The target is an 87-residue thioredoxin from a candidate division WOR-3 bacterium.

Target sequence: MILYLFGNQNCDICKKILEKLRYYKENFNKDIEIIYFDTETPDGMAEACFYDVWDIPQVILMKDGKIIKRWQKTAPTFEELNQLWKS

The binder is an antibody Fv, which starts as: VH: EVQLLESGGGLVQPGGSLRLSCAASGISFSDIGWTYWVRQAPGKGLEWIGSIVTGSKSFTYYADSAKGRFTISRDNSKNTLYLQMNSLRAEDTAVYYCARLLSEGGERGELWGQGTLVTVSS VL: DIQMTQSPSSLSASVGDRVTITCQASESINPNRLAWYQQKPGKAPKLLIYRADNLESGVPSRFSGSGSGTDFTLTISSLQPEDFATYYCQQSGSSSPVRLTFGGGTKVEIK

The site of interest is a partly helical stretch of the target from Glu40 to Trp54, mixing acidic and hydrophobic residues, together with strand residues Lys66, Ile67 and Arg70.

All structures here, and all gains, losses and ties in binding, are computed rather than measured. Binder residues are labelled VH or VL and numbered sequentially along each chain; unlabelled residues are the target's. Each mutant is built on the working design, the best so far, and its substitutions are dropped unless stated otherwise.

## Mutant 1

VL Ser94→Thr and VL Val98→Pro modify CDR-L3 of the starting design, which has no reliable placement on the target and so no assignable contacts. Predicted affinity falls. The mutant cannot be placed either, leaving the cause unknown.

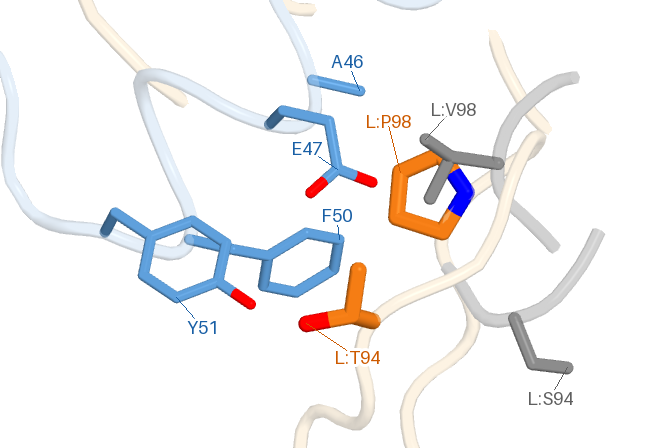
VL Val98→Pro and VL Ser94→Thr, with old side chains gray, new ones orange, and target Glu47, Phe50 and Tyr51 blue. Each close-up shows one of several predicted models, with close polar atoms joined by dashes; the discussion ignores those that don't recur across predictions.

## Mutant 2

VH Gly55→Asp adds a negative charge to CDR-H2, and VL Arg51→Thr removes a positive one from CDR-L2. In terms of predicted binding, the mutant is impaired. Its position stays uncertain, so contacts offer no explanation.

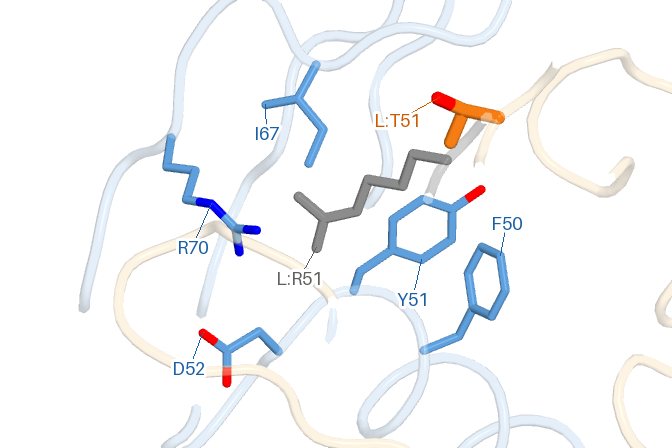
VL Arg51→Thr near target Asp52 and Arg70.

## Mutant 3

VH Ile32→Pro constrains the CDR-H1 backbone, and VH Phe59→Tyr adds a hydroxyl in CDR-H2. What the pair does to modelled binding is leave it about as is, and neither is kept. A defined complex does appear: VH Pro32 rests on Trp54, while VH Tyr59 hydrogen-bonds to the Glu40 backbone and lies against Thr41, Pro42 and Met45.

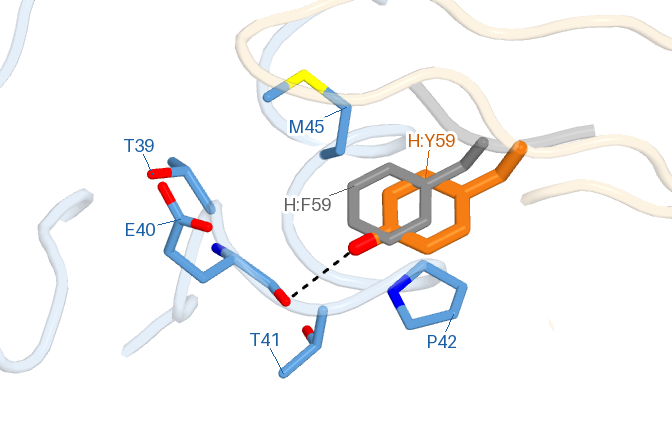
VH Phe59→Tyr near target Glu40, Thr41, Pro42 and Met45.

## Mutant 4

VH Ser56→Asn in CDR-H2 and VL Asn30→Ile in CDR-L1 replace small polar residues with no established partners. On this prediction, they would make binding weaker. No dependable complex emerges to show why.

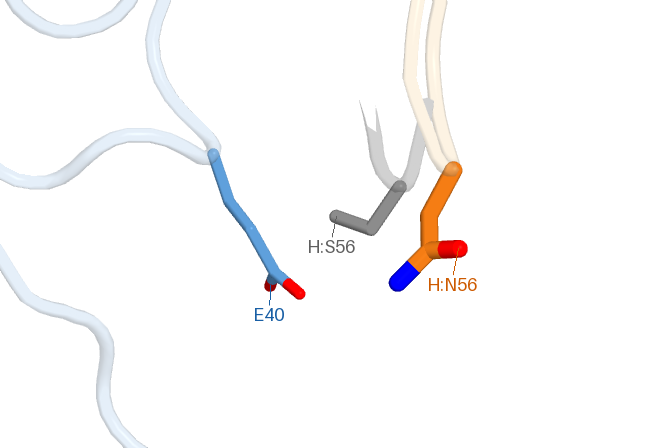
VH Ser56→Asn near target Glu40.

## Mutant 5

VH Trp34→Phe, VH Val53→Leu and VH Ser103→Pro alter all three VH loops. Set against the starting design, the mutant is a stronger predicted binder, and it becomes the working design.

The Fv now has a defined position, with VH Phe34 on Cys49 and Phe50, VH Leu53 on Pro42, Met45 and Ala46, and VH Pro103 on Trp54. These nonpolar side chains probably match the hydrophobic face of the helix and the loop after it, though none can be credited alone.

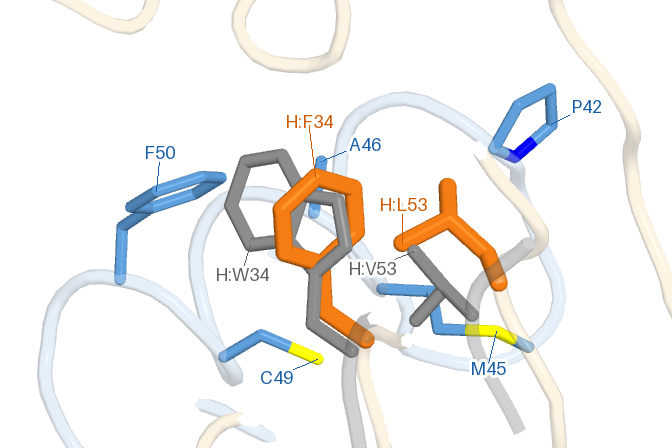
VH Val53→Leu and VH Trp34→Phe near target Met45, Ala46, Cys49 and Phe50.

## Mutant 6

VH Ser56→Arg replaces a hydrogen-bond partner of Glu40, and VH Leu101→Glu replaces a CDR-H3 contact with Cys49 and Phe50. The model suggests affinity is much lower than before. The Fv loses its defined position, plausibly because burying a carboxylate on a hydrophobic patch is costly, although the bulky arginine may contribute.

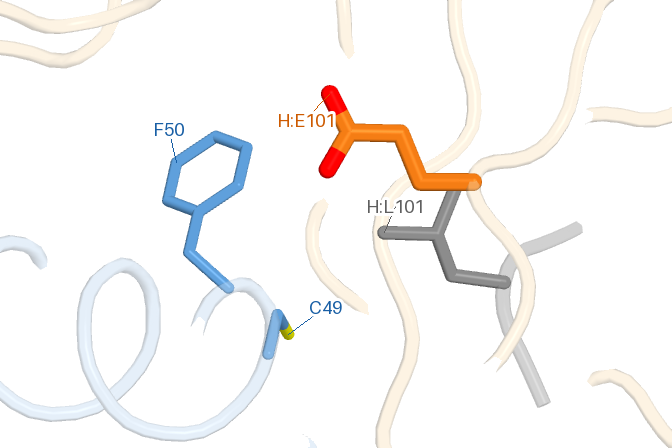
VH Leu101→Glu near target Cys49 and Phe50.

## Mutant 7

The binder is modified through VH Ile32→Leu and VL Pro97→Thr. The isoleucine only grazes Thr39, Cys49 and Val53, while the proline sits on Ala46. Predicted affinity rises, and both substitutions are kept.

VH Leu32 nestles against Met45, Cys49 and Trp54. VL Thr97 just brushes Asp43, and VL Asn32 loses a hydrogen bond to the Gly65 backbone. Leucine branches farther from the backbone than isoleucine, and its closer fit may outweigh those losses.

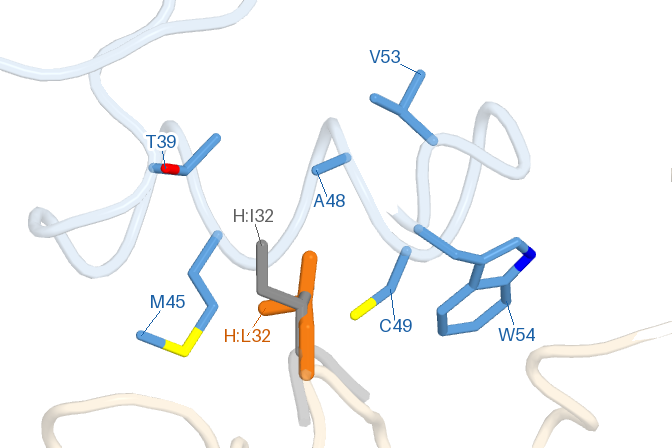
VH Ile32→Leu near target Met45, Cys49 and Trp54.

## Mutant 8

This mutant combines VH Phe34→Val, VH Lys57→Glu and VH Leu101→Tyr. The phenylalanine and leucine both contact Cys49 and Phe50, the leucine also reaches Trp54, and the lysine skims Glu40 and Met45. Predicted binding is badly impaired, and no reliable complex remains. Valine may leave a gap, tyrosine may crowd the patch, and glutamate may repel Glu40.

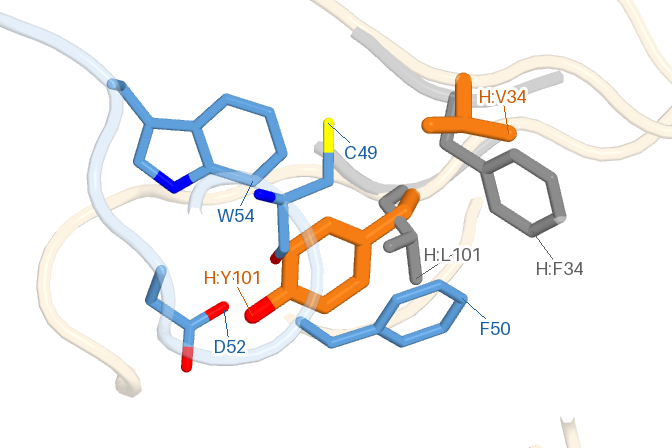
VH Leu101→Tyr and VH Phe34→Val, overlaid on the earlier pose, near target Cys49, Phe50 and Trp54.

## Mutant 9

VH Leu101→Phe enlarges the side chain touching Cys49, Phe50 and Trp54, and VH Gly106→Arg replaces a glycine that hardly reaches Asp52. Their computed effect is to weaken binding greatly.

VH Phe101 keeps only Phe50 and VH Arg106 finds no lasting partner, though VL Arg51 gains a hydrogen bond to the Phe50 backbone. A flat ring may fit here less well than leucine, and the loop may need its flexible glycine.

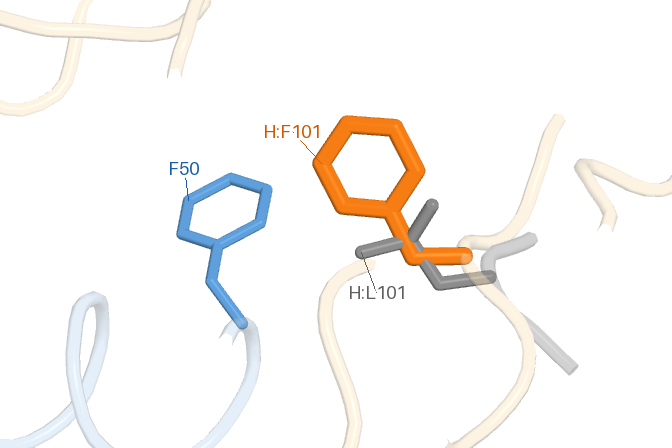
VH Leu101→Phe near target Phe50, with the old binder overlaid on the new pose.

## Mutant 10

VH Leu101→Phe now comes with VH Arg108→Leu, replacing an arginine that lies against Asp52 and hydrogen-bonds to it through its own backbone. On this prediction, binding would be weaker.

Both new side chains touch only Phe50. VH Leu32 gains Ala48 and VH Pro103 shifts from Trp54 to Asp52, while VL Asn32 loses Tyr51 and VL Arg51 loses its salt bridge to Asp52. The phenylalanine again seems a poorer fit, but lost pairing with Asp52 could also matter.

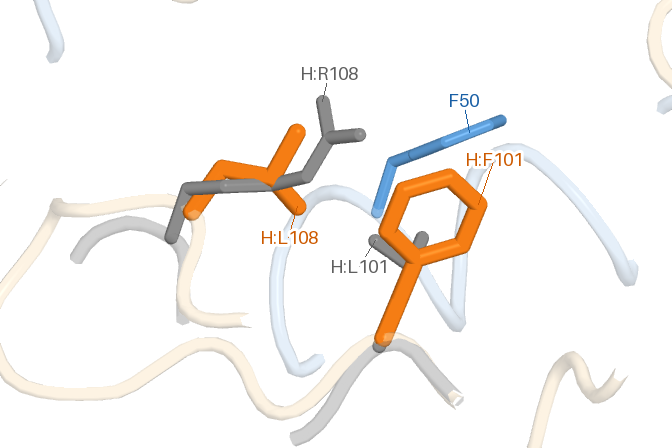
VH Leu101→Phe and VH Arg108→Leu near target Phe50, with the old binder overlaid on the new pose.

## Mutant 11

VH Leu53→Ile reshapes a contact with Met45 and Ala46, and VH Phe59→Asp replaces the ring covering Thr41, Pro42 and Met45. Against the working design, this is a far weaker predicted binder. It has no trustworthy placement, perhaps because a small charged side chain cannot cover that largely nonpolar surface.

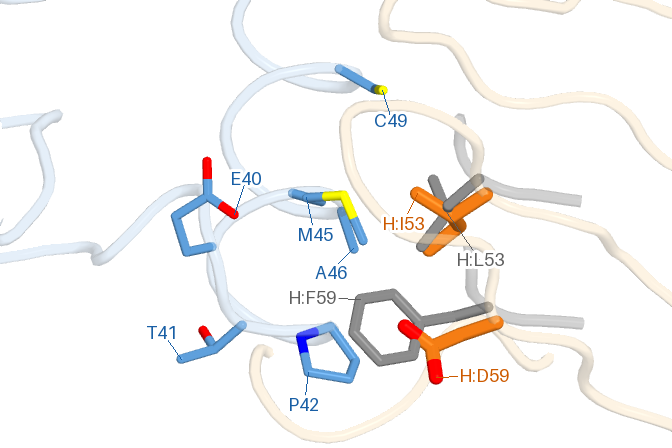
VH Leu53→Ile and VH Phe59→Asp near target Thr41, Pro42, Met45 and Ala46.

## Mutant 12

VH Leu102→Phe and framework substitution VL Tyr50→His alter glancing contacts with Trp54 and Asp52 respectively, while VL Ser92→Asp alters a contact with Phe50. The model puts affinity far lower than before.

VH Phe102 has no persistent contact, VL His50 still grazes Asp52, and VH Leu101 loses Cys49. VL Asp92 stays against Phe50, where a negative charge beside a hydrophobic ring is a likely penalty.

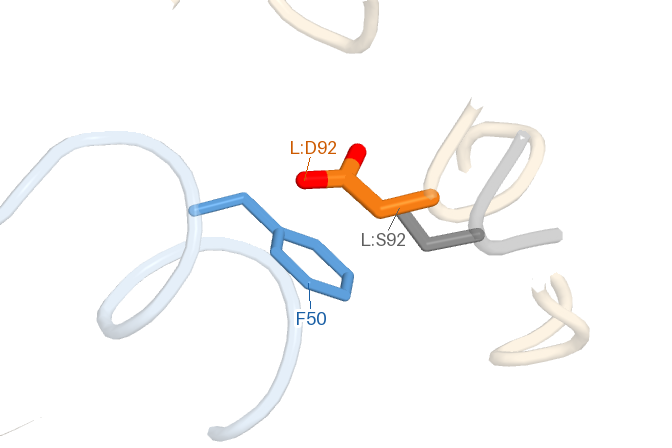
VL Ser92→Asp near target Phe50.

## Mutant 13

Here the substitutions are VL Arg33→Val, VL Arg51→Leu and VL Ser95→Val. VL Arg33 pairs with Glu47 and leans on Phe50, VL Arg51 pairs with Asp52 near the like-charged Arg70, and the serine skims Asp43 and Glu47. Predicted affinity falls steeply, and the binding position becomes uncertain. Losing the salt bridges probably outweighs any relief of repulsion from Arg70.

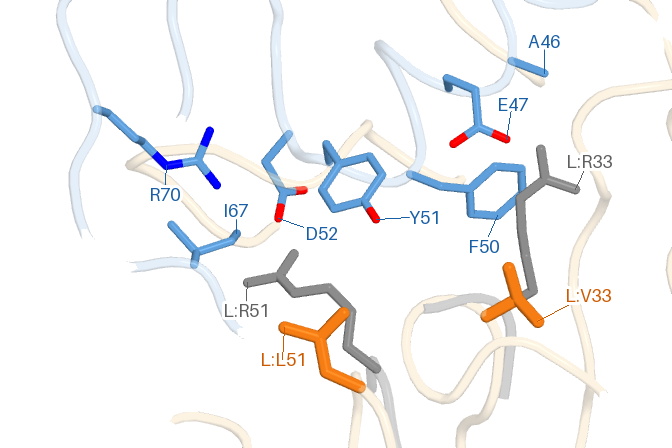
VL Arg51→Leu and VL Arg33→Val, overlaid on the earlier pose, near target Glu47, Phe50, Asp52 and Arg70.

## Mutant 14

VL Arg33→Thr and VL Asp53→Trp replace the salt-bridge partners of Glu47 and Lys66 respectively. Modelled binding is severely impaired, with no settled complex. Neither replacement is charged, which again suggests that charge pairing helps hold VL in place.

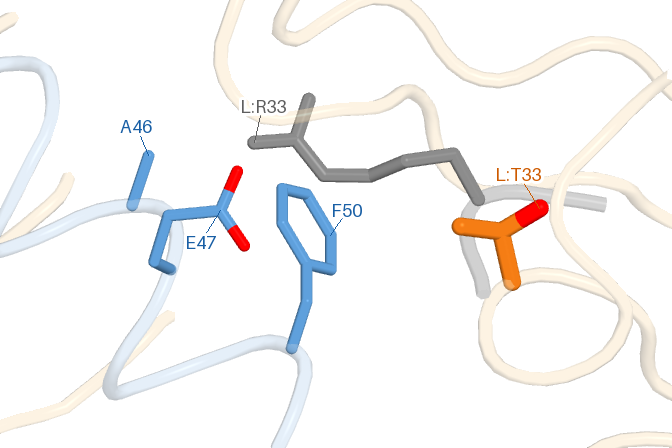
VL Arg33→Thr near target Ala46, Glu47 and Phe50.

## Mutant 15

VH Leu32→Pro changes the contact with Met45, Cys49 and Trp54, VH Leu53→Val that with Met45 and Ala46, and VL Asn32→Asp that with Tyr51. What they do to predicted binding is weaken it sharply, and the Fv cannot be placed reliably. The shorter VH side chains may leave Met45 poorly covered, though the new charge could share the blame.

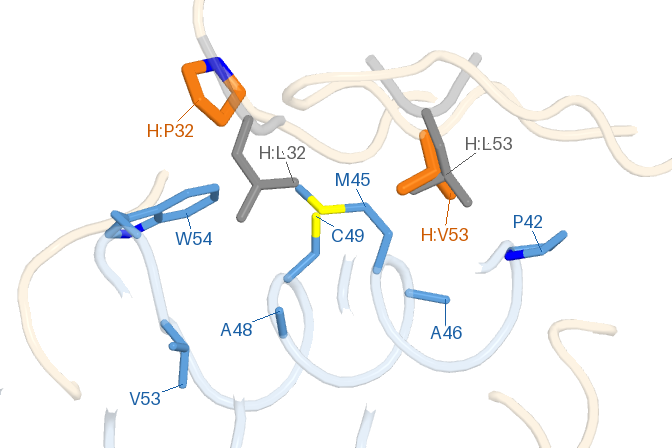
VH Leu53→Val and VH Leu32→Pro near target Met45, Ala46, Cys49 and Trp54.

## Mutant 16

VH Leu102→Val shortens a side chain that grazes Trp54, and VL Ser94→Thr changes one with no stable target contact. On this prediction, they would make binding much stronger, and both join the working design.

The contacts do not explain the gain: the valine still grazes Trp54, the threonine has no regular partner, and VH Leu101 loses Cys49. The β-branched residues might steady their loops, but that is conjecture, and VL Ser94→Thr also appears in the unfavorable mutant 1.

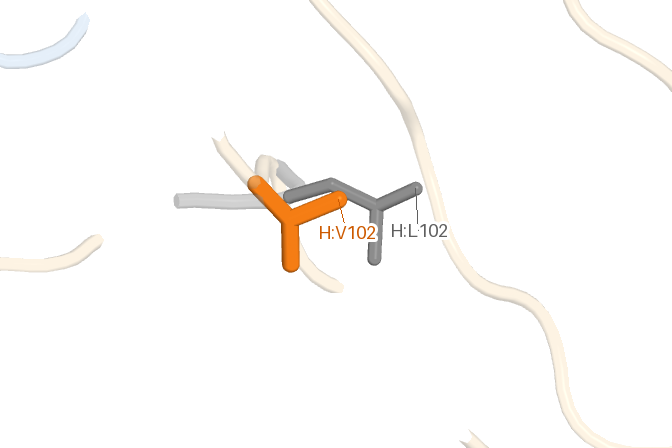
VH Leu102→Val, with no target residue close enough to draw.

## Mutant 17

VH Arg108→Lys replaces an arginine that forms a salt bridge with Asp52 and hydrogen-bonds to the Phe50 backbone. VL Asp53→Tyr replaces the partner of Lys66. Beside the working design, the mutant is a much weaker predicted binder.

Neither new residue holds a target contact, and VH Phe59 loses Thr41, although VH Glu104 now meets Asp52. Lysine keeps the charge but may lack arginine's reach and hydrogen-bond geometry; the missing Lys66 bridge is an equally possible cause.

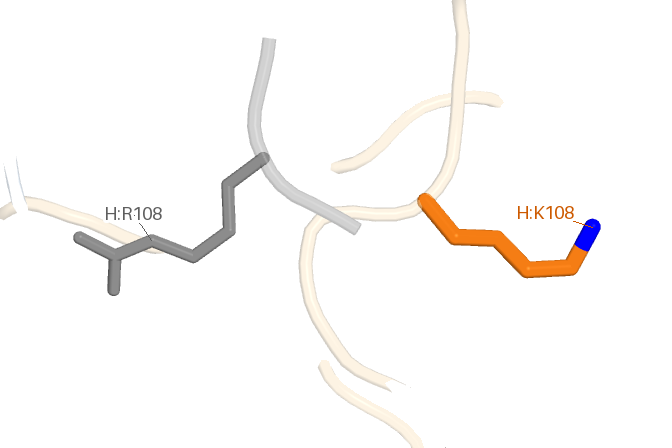
VH Arg108→Lys, with the old binder overlaid on the new pose and no target residue close enough to draw.

## Mutant 18

VH Phe34→Trp restores the starting residue at the contact with Cys49 and Phe50, and VH Gly55→Tyr adds a ring where glycine brushes Met45. The model suggests affinity ends up far lower, with no convincing placement. Either larger side chain could crowd the target helix.

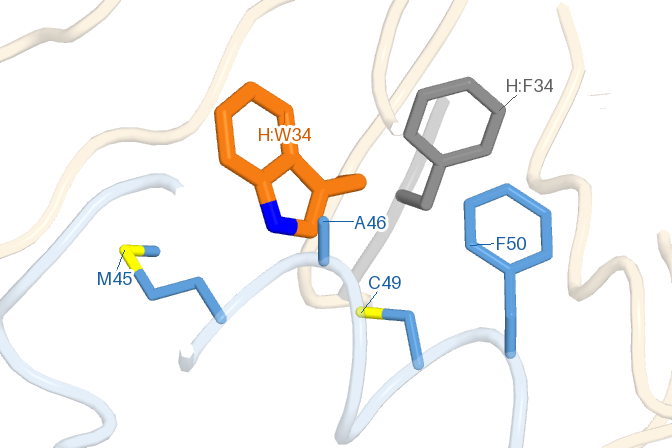
VH Phe34→Trp, overlaid on the earlier pose, near target Met45, Ala46, Cys49 and Phe50.

## What the target wants

The best design overall is mutant 16, predicted to bind far better than the start. It carries VH Ile32→Leu, VH Trp34→Phe, VH Val53→Leu, VH Leu102→Val, VH Ser103→Pro, VL Ser94→Thr and VL Pro97→Thr.

Final sequence: VH: EVQLLESGGGLVQPGGSLRLSCAASGISFSDLGFTYWVRQAPGKGLEWIGSILTGSKSFTYYADSAKGRFTISRDNSKNTLYLQMNSLRAEDTAVYYCARLVPEGGERGELWGQGTLVTVSS VL: DIQMTQSPSSLSASVGDRVTITCQASESINPNRLAWYQQKPGKAPKLLIYRADNLESGVPSRFSGSGSGTDFTLTISSLQPEDFATYYCQQSGTSSTVRLTFGGGTKVEIK

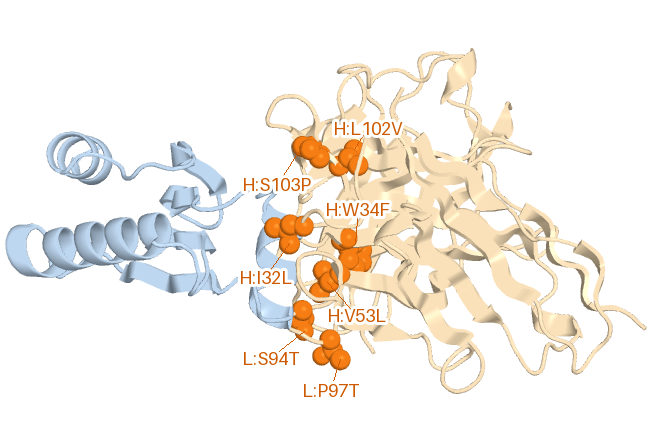
The final complex, with the target pale blue, the binder pale orange and side chains that differ from the start as orange spheres.

The predictions favor a closely fitted hydrophobic center. VH Leu32, VH Phe34, VH Leu101 and VH Pro103 cover the patch around Cys49, Phe50 and Trp54, while VH Leu53 and VH Phe59 cover Pro42 and Met45. Uncharged VL Ser92 and VL Val98 also meet Phe50.

Around that center they favor matched polar partners: VL Arg33 for Glu47, VL Arg51 and VH Arg108 for Asp52, VL Asp53 for Lys66, VH Ser56 for Glu40, and VL Asn30 and VL Asn32 for Tyr51.

Because every mutant combines substitutions, single-position preferences remain inferences. On that basis, the predictions argue against adding charge to the hydrophobic center, putting rings at VH 101, changing the size of VH Phe34, shortening the leucines at VH 32 and VH 53, or giving up the salt bridges.